Scientist: The target is a DUF736 family protein from Hyphomicrobiales: MADMTNYIRFNGDELSGNLASLNYDIDVIGERFHSDNEKAPLFRLFGSSPRGRKIEIGGIWQKVSQKEKPYYTLSVNTGFGKINANLGR
The starting minibinder is: QNILDNMSFVDQLYFISKLFAKAGKPEVAEQFAKIGDDFVDRQGGPSAASEDIVHVYMFNQPQPDAAGYFEEFRRLREEYRPEIERLLNQ

Folding the sequences together gives this model.
């Protein structure tokens, strides 16, 4: 359980999770973002700097499929490249 | 190619589908869109329920639950690679 990678756990207006590959391993936290801008993310995502500072790294967006079903993207900038992913069960 | 690298798996599928639709090839567009539609229908997303856990699907990583969709996209993308490249450079 503690070794789980590449997941997001939602808890209401908050989230936690992990993003990992060969060149990064980032524990993330997030908070729901409320905006009138339809391009704004559903959640803002944060990582921790080496000295433990909270750093905004990206977001989760809700989009609509061709069949008008919601799907979710995650986009995170690690400083060495972007992570672009889909969320799913 | 670089524009696609900045997109999630599902976004790439729908983006390529729109390229072919605008090029007057709706039958090809439907092939890419169907993969995306099937992924969204099968894998779903976060539910309205709190304390939900979801997986993060990255196209370039081994992910058994999505491997079939990833391989289908790779196969289809290779089949239409010259046309995709041409349309991207217009």
């Amino acid at each position: 359980m503690a070794d789980m990678t590449n997941y997001i756990r939602f808890n209401g207006d908050e989230l936690s999770g992990n993003l990992a590959s060969l060149n990064y391993d980032i524990d993330v936290i997030g908070e729901r973002f409320h905006s009138d801008n339809e391009k704004a993310p559903l959640f803002r995502l944060f990582g921790s700097s080496p000295r433990g500072r909270k750093i905004e790294i990206g977001g989760i967006w809700q989009k609509v499929s061709q069949k008008e079903k919601p799907y979710y993207t995650l986009s995170v900038n690690t400083g060495f490249g972007k992570i672009n992913a889909n969320l799913g069960r | 190619q670089n524009i696609l690298d900045n997109m999630s798996f599902v976004d790439q599928l729908y983006f390529i589908s729109k390229l072919f639709a605008k090029a007057g090839k709706p039958e090809v567009a439907e092939q890419f869109a169907k993969i995306g539609d099937d992924f969204v229908d099968r894998q779903g997303g976060p539910s309205a329920a709190s304390e939900d856990i979801v997986h993060v699907y990255m196209f370039n990583q081994p992910q058994p639950d999505a491997a079939g969709y990833f391989e289908e996209f790779r196969r289809l993308r290779e089949e239409y690679r010259p046309e995709i490249e041409r349309l991207l450079n217009q």
Where do they meet?

Colleague: Binder residues 54–57 pair with the target's strands at Asn6–Ile8 and Asn86–Gly88, while binder helices cover the target's Lys63–Tyr72. These structures, and every judgment of binding drawn from them, are computed rather than measured.

Scientist: Each variant mutates the best binder so far, the parent. What about Ser8Thr? The serine touches target Ala85 and hydrogen-bonds to Asn86.

Colleague: It is computed to be unfavorable. Threonine keeps both contacts and adds target Thr73 and Asn84, so the contacts don't explain the setback.

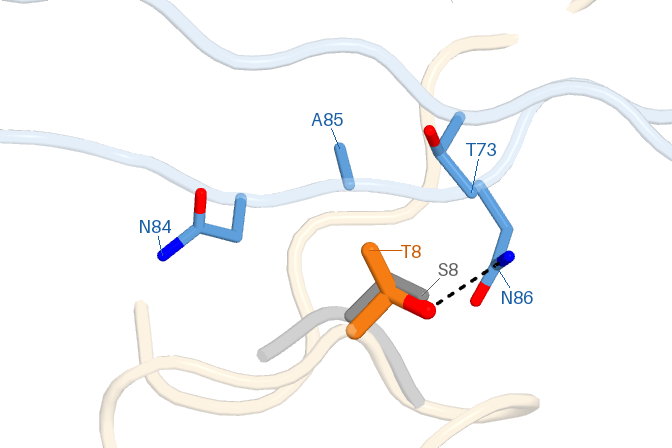
Ser8Thr near target Thr73 and Asn84–Asn86, with the old side chain gray, the new orange and target residues blue. In every panel, a dashed line is a polar contact in that particular model; the discussion ignores those that don't recur across predictions.

Scientist: Val56Ile? The valine pairs with target Asn6 and rests against Tyr7, Leu19 and Leu87.

Colleague: This is predicted to be tolerated, without gain. Isoleucine also reaches target Ile8 and Leu74, suggesting room for another methyl. The parent stays.

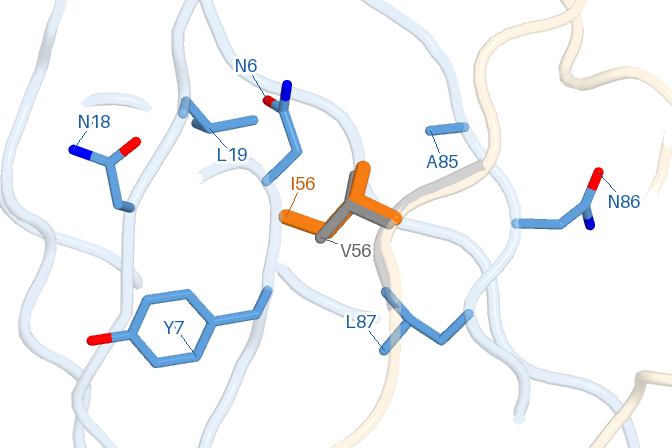
Val56Ile among target Asn6, Tyr7, Leu19 and Leu87.

Scientist: Phe9Gly with Ala33Leu? Phe9's backbone bonds to target Asn86, and Ala33 grazes Gln66.

Colleague: The pair is predicted to be severely damaging. No reliable binding arrangement emerges. Glycine may loosen the first helix, or leucine may crowd its surroundings.

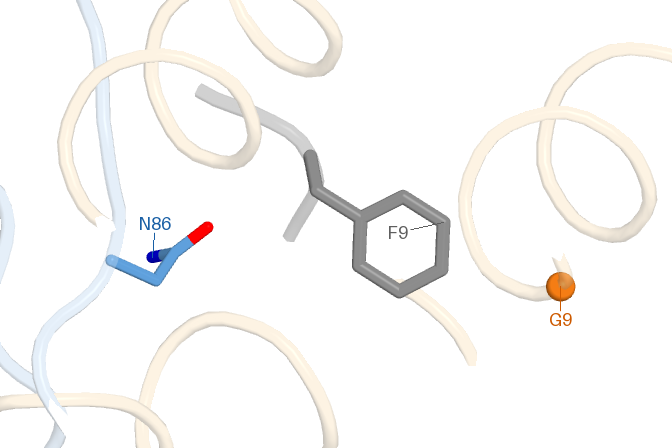
Phe9Gly near target Asn86, with the variant laid onto the parent's pose.

Scientist: Asp5Asn with Phe9His? Asp5 only brushes target Asn84, and Phe9 has that backbone bond.

Colleague: Together they are computed to be neutral, so neither is kept. Asn5 remains peripheral, while histidine retains the backbone bond and adds packing and hydrogen bonding with target Asn86. Phenylalanine seems replaceable here.

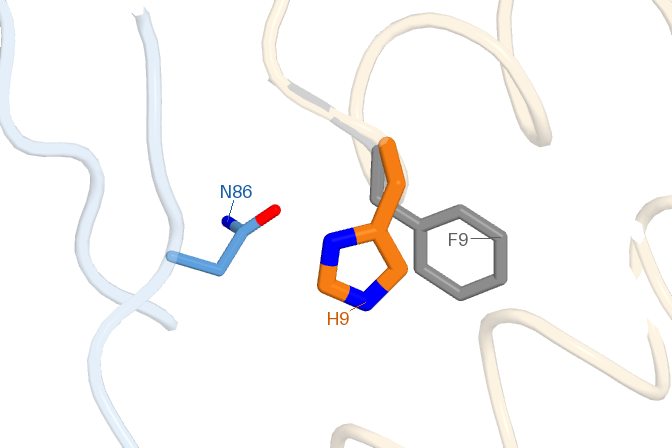
Phe9His beside target Asn86.

Scientist: Tyr57Phe? The tyrosine pairs with target Asn86, lies against Gly88 and hydrogen-bonds to Arg89's backbone.

Colleague: That is computed to be favorable, and becomes the parent. The pairing and packing survive without the bond to Arg89, so the ring probably matters more than its hydroxyl.

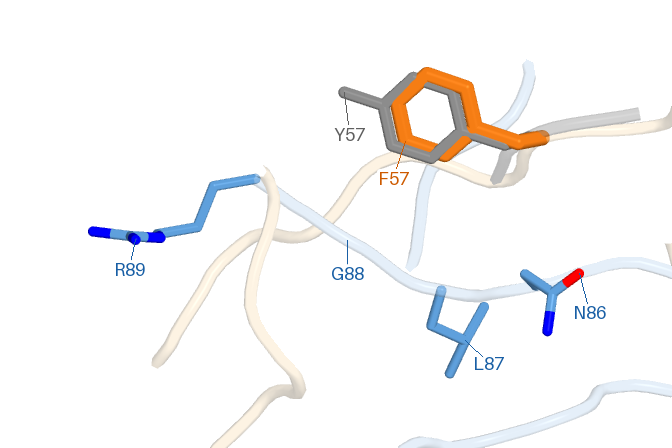
Tyr57Phe along target Asn86–Arg89.

Scientist: Ala49Leu, where alanine scarcely reaches target Arg32?

Colleague: It is predicted to be tolerated, but no better, and is set aside. Leucine meets target Phe10 and Tyr72, but binder Pro46 leaves them and binder Asp52 loses its backbone bond to Phe10. The gains and losses may cancel.

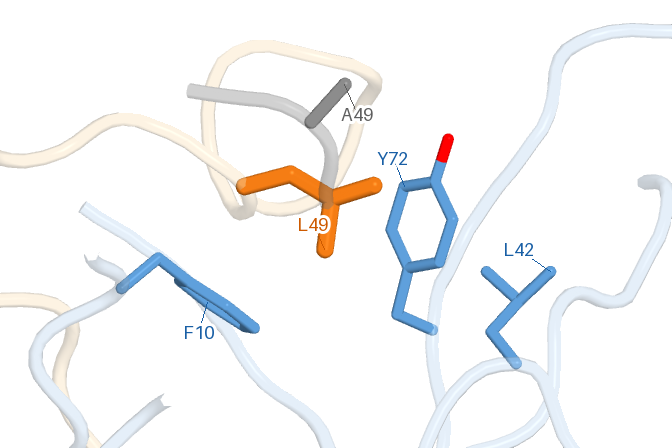
Ala49Leu near target Phe10, Leu42 and Tyr72, with the parent laid onto the new pose.

Scientist: Phe9Thr with Val54Ile? Phe9 bonds to target Asn86; Val54 pairs with Ile8 and nestles among Ile8, Phe10, Leu87 and Gly88.

Colleague: The combination is computed to be unfavorable. Both backbone bonds persist, but Ile54 trades packing on target Ile8 for Arg89, and binder Gln43 loses its backbone bond to Arg89. Isoleucine may fit poorly, though threonine could also be responsible.

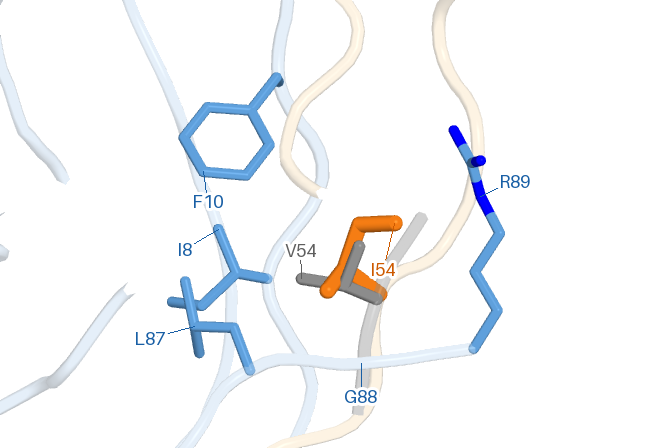
Val54Ile among target Ile8, Phe10 and Leu87–Arg89.

Scientist: Ser8Phe with Phe57Ser? Ser8 touches target Thr73 and Ala85 and bonds to Asn86; Phe57 covers Asn86 and Gly88.

Colleague: This variant is predicted to be heavily damaging. Phe8 adds target Asn84 but loses the hydrogen bond, and Ser57 keeps only backbone pairing. Both sides of target Asn86 lose support, which likely explains the drop.

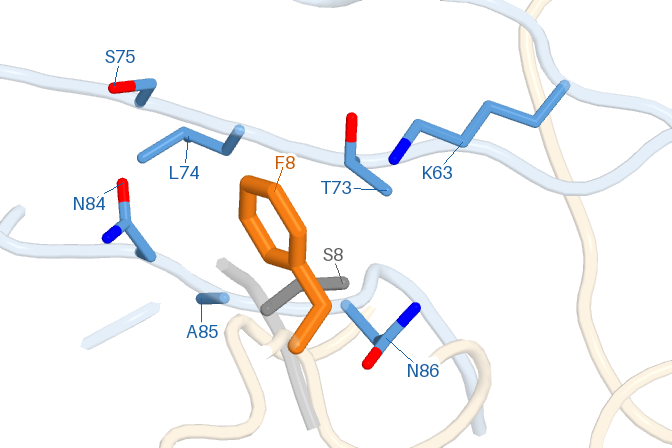
Ser8Phe near target Thr73 and Asn84–Asn86.

Scientist: Asp37Asn? The aspartate hydrogen-bonds to target Gln66 and leans on Lys67.

Colleague: The swap is computed to be neutral and isn't retained. Asparagine makes the same contacts, so the charge appears dispensable despite the nearby lysine.

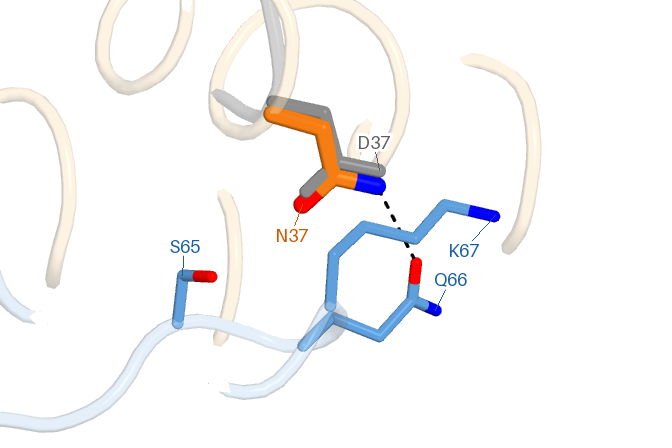
Asp37Asn beside target Ser65, Gln66 and Lys67.

Scientist: Gly45Ile with Val54His? Gly45 skims target Pro70 and Tyr72, and Val54 sits in its hydrophobic cluster.

Colleague: These are predicted to be damaging together. Ile45 rests on target Pro70, while His54 keeps its pairing but packs only against Phe10. A polar ring probably suits the cluster poorly, although replacing glycine might also strain the binder's loop.

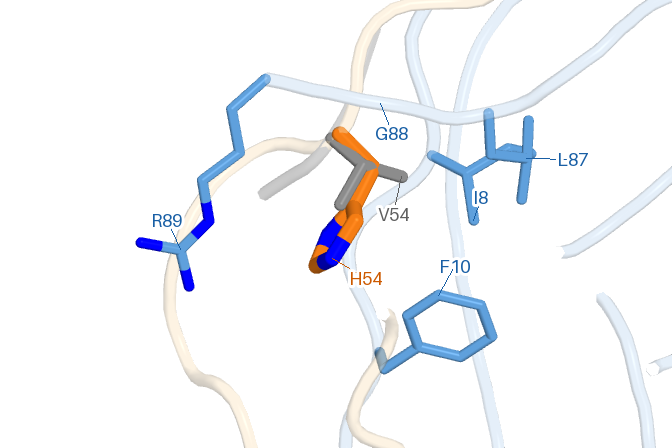
Val54His near target Ile8, Phe10 and Leu87–Arg89.

Scientist: Gln43Leu with Phe57Tyr? Gln43 hydrogen-bonds to target Arg89's backbone, and Phe57 covers Asn86 and Gly88.

Colleague: The pair is predicted to be advantageous, and both carry forward. Leu43 keeps the backbone-to-backbone bond and adds packing on target Gly88. Tyr57 touches Arg89 and bonds to its backbone, as does binder Arg42. Since phenylalanine did better earlier, leucine may drive the gain or change what suits position 57; neither is isolated.

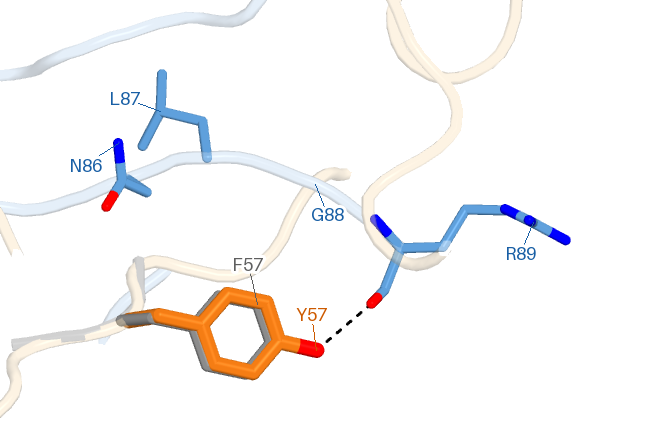
Phe57Tyr along target Asn86–Arg89.

Scientist: Ser47Glu with Ala49Leu? Ser47 has no lasting target contact, and Ala49 now touches target Phe10 and Tyr72.

Colleague: This is computed to be favorable, giving a new parent. Leucine may cover those rings more fully, and glutamate, though only grazing target Arg89, could complement its charge. Leucine alone was neutral in an earlier parent, so the credit remains uncertain.

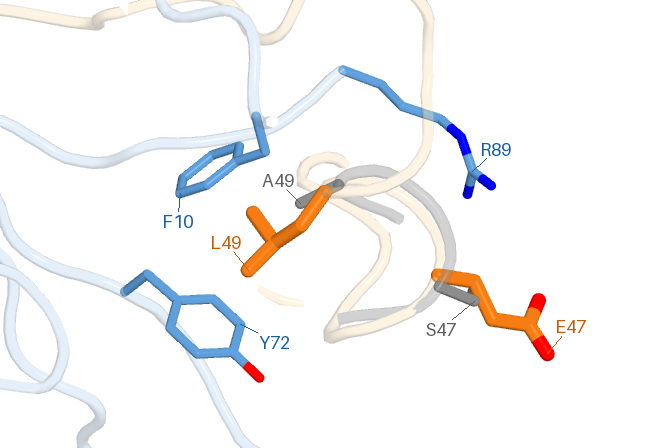
Ala49Leu and Ser47Glu near target Phe10, Tyr72 and Arg89.

Scientist: Asp52Ser? The aspartate's backbone bonds to target Arg9.

Colleague: It is predicted to be tolerated, with no advantage, so aspartate stays. Serine keeps the bond, which presumably depends little on the side chain.

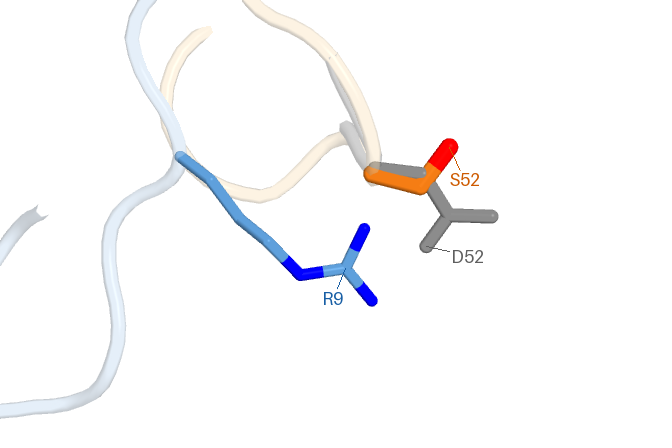
Asp52Ser beside target Arg9.

Scientist: Leu43Trp with Asp52Lys? Leu43 lies on target Gly88 and pairs with Arg89; Asp52 bonds to Arg9.

Colleague: That variant is computed to be unfavorable. Trp43 packs against target Arg89 instead of Gly88, Lys52's backbone bonds to Phe10, and binder Glu51 loses its salt bridge to Arg89. Tryptophan's bulk or a positive charge near the target's arginines could be responsible.

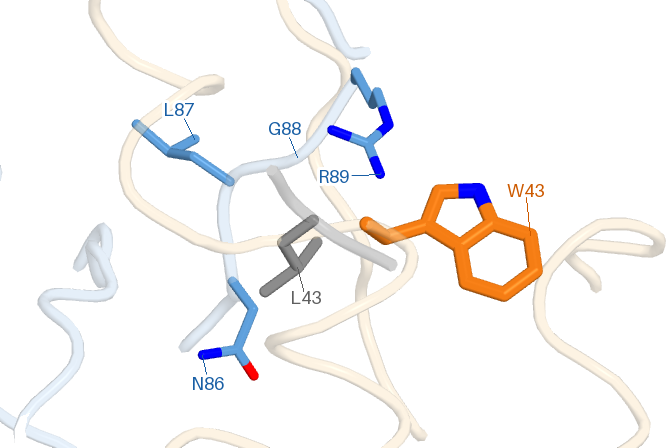
Leu43Trp along target Asn86–Arg89.

Scientist: Phe9Tyr with Ala33Trp? Again, Phe9 bonds to target Asn86 and Ala33 grazes Gln66.

Colleague: The change is predicted to be damaging. Tyr9 keeps the bond and Trp33 settles against target Gln66, so the contacts offer no explanation. Both variants enlarging position 33 fare worse, but both also alter position 9.

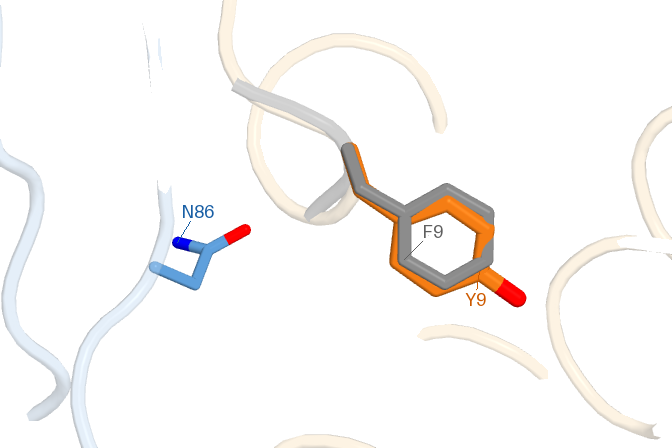
Phe9Tyr beside target Asn86.

Scientist: Asp41Gln with Leu43Asn? Asp41 forms a salt bridge with target Lys69, and Leu43 lies on Gly88.

Colleague: Together they are computed to be unfavorable. Gln41 offers target Lys69 only a hydrogen bond. Asn43 bonds to Arg89's backbone but leaves Gly88, and binder Glu51's salt bridge disappears. Lost charge pairing and lost packing may both contribute.

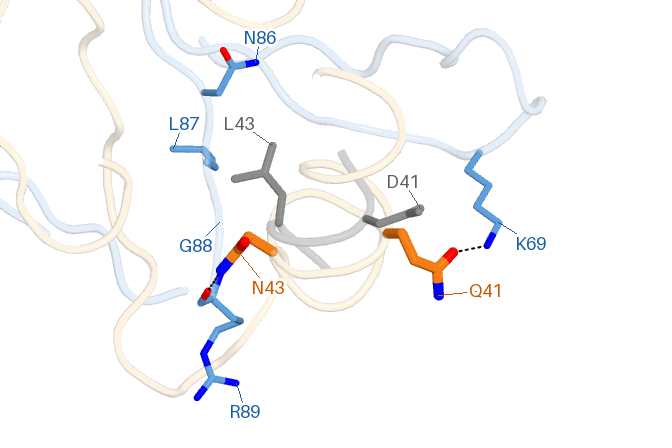
Leu43Asn and Asp41Gln near target Lys69 and Asn86–Arg89.

Scientist: Which design comes out best?

Colleague: The one carrying Gln43Leu, Ser47Glu and Ala49Leu, with Tyr57 restored. It is predicted to bind far better than the start, with a confidently modelled interface: QNILDNMSFVDQLYFISKLFAKAGKPEVAEQFAKIGDDFVDRLGGPEALSEDIVHVYMFNQPQPDAAGYFEEFRRLREEYRPEIERLLNQ

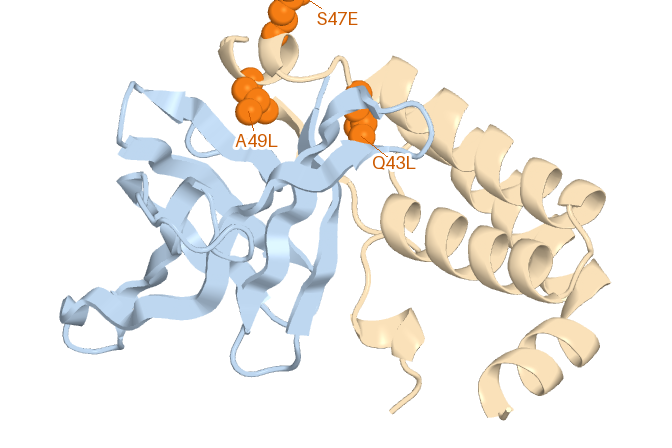
The final complex, with the target pale blue, the binder pale orange and side chains differing from the start as orange spheres.

Scientist: So what does this target want?

Colleague: The predictions favor a binder strand paired with target Asn6, Ile8, Asn86 and Gly88, carrying valine at 54, valine or isoleucine at 56 and an aromatic ring at 57. Binder Ser8 supplies a small hydrogen-bonding side chain for target Asn86, while binder Val10 and Tyr14 cover target Tyr71.

The best model places leucines at 43, against target Gly88, and 49, against target Phe10 and Tyr72. Its Asp11, Asp41 and Glu51 pair with target Lys63, Lys69 and Arg89, respectively, with binder Glu47 near that arginine. Binder positions 37 and 52 accept neutral polar replacements.

The predictions discourage enlarging binder position 8. More tentatively, since these mutations come in pairs, they argue against enlarging 33 or 54, glycine at 9, losing the ring at 57 or the charge at 41, tryptophan or asparagine at 43, and lysine at 52.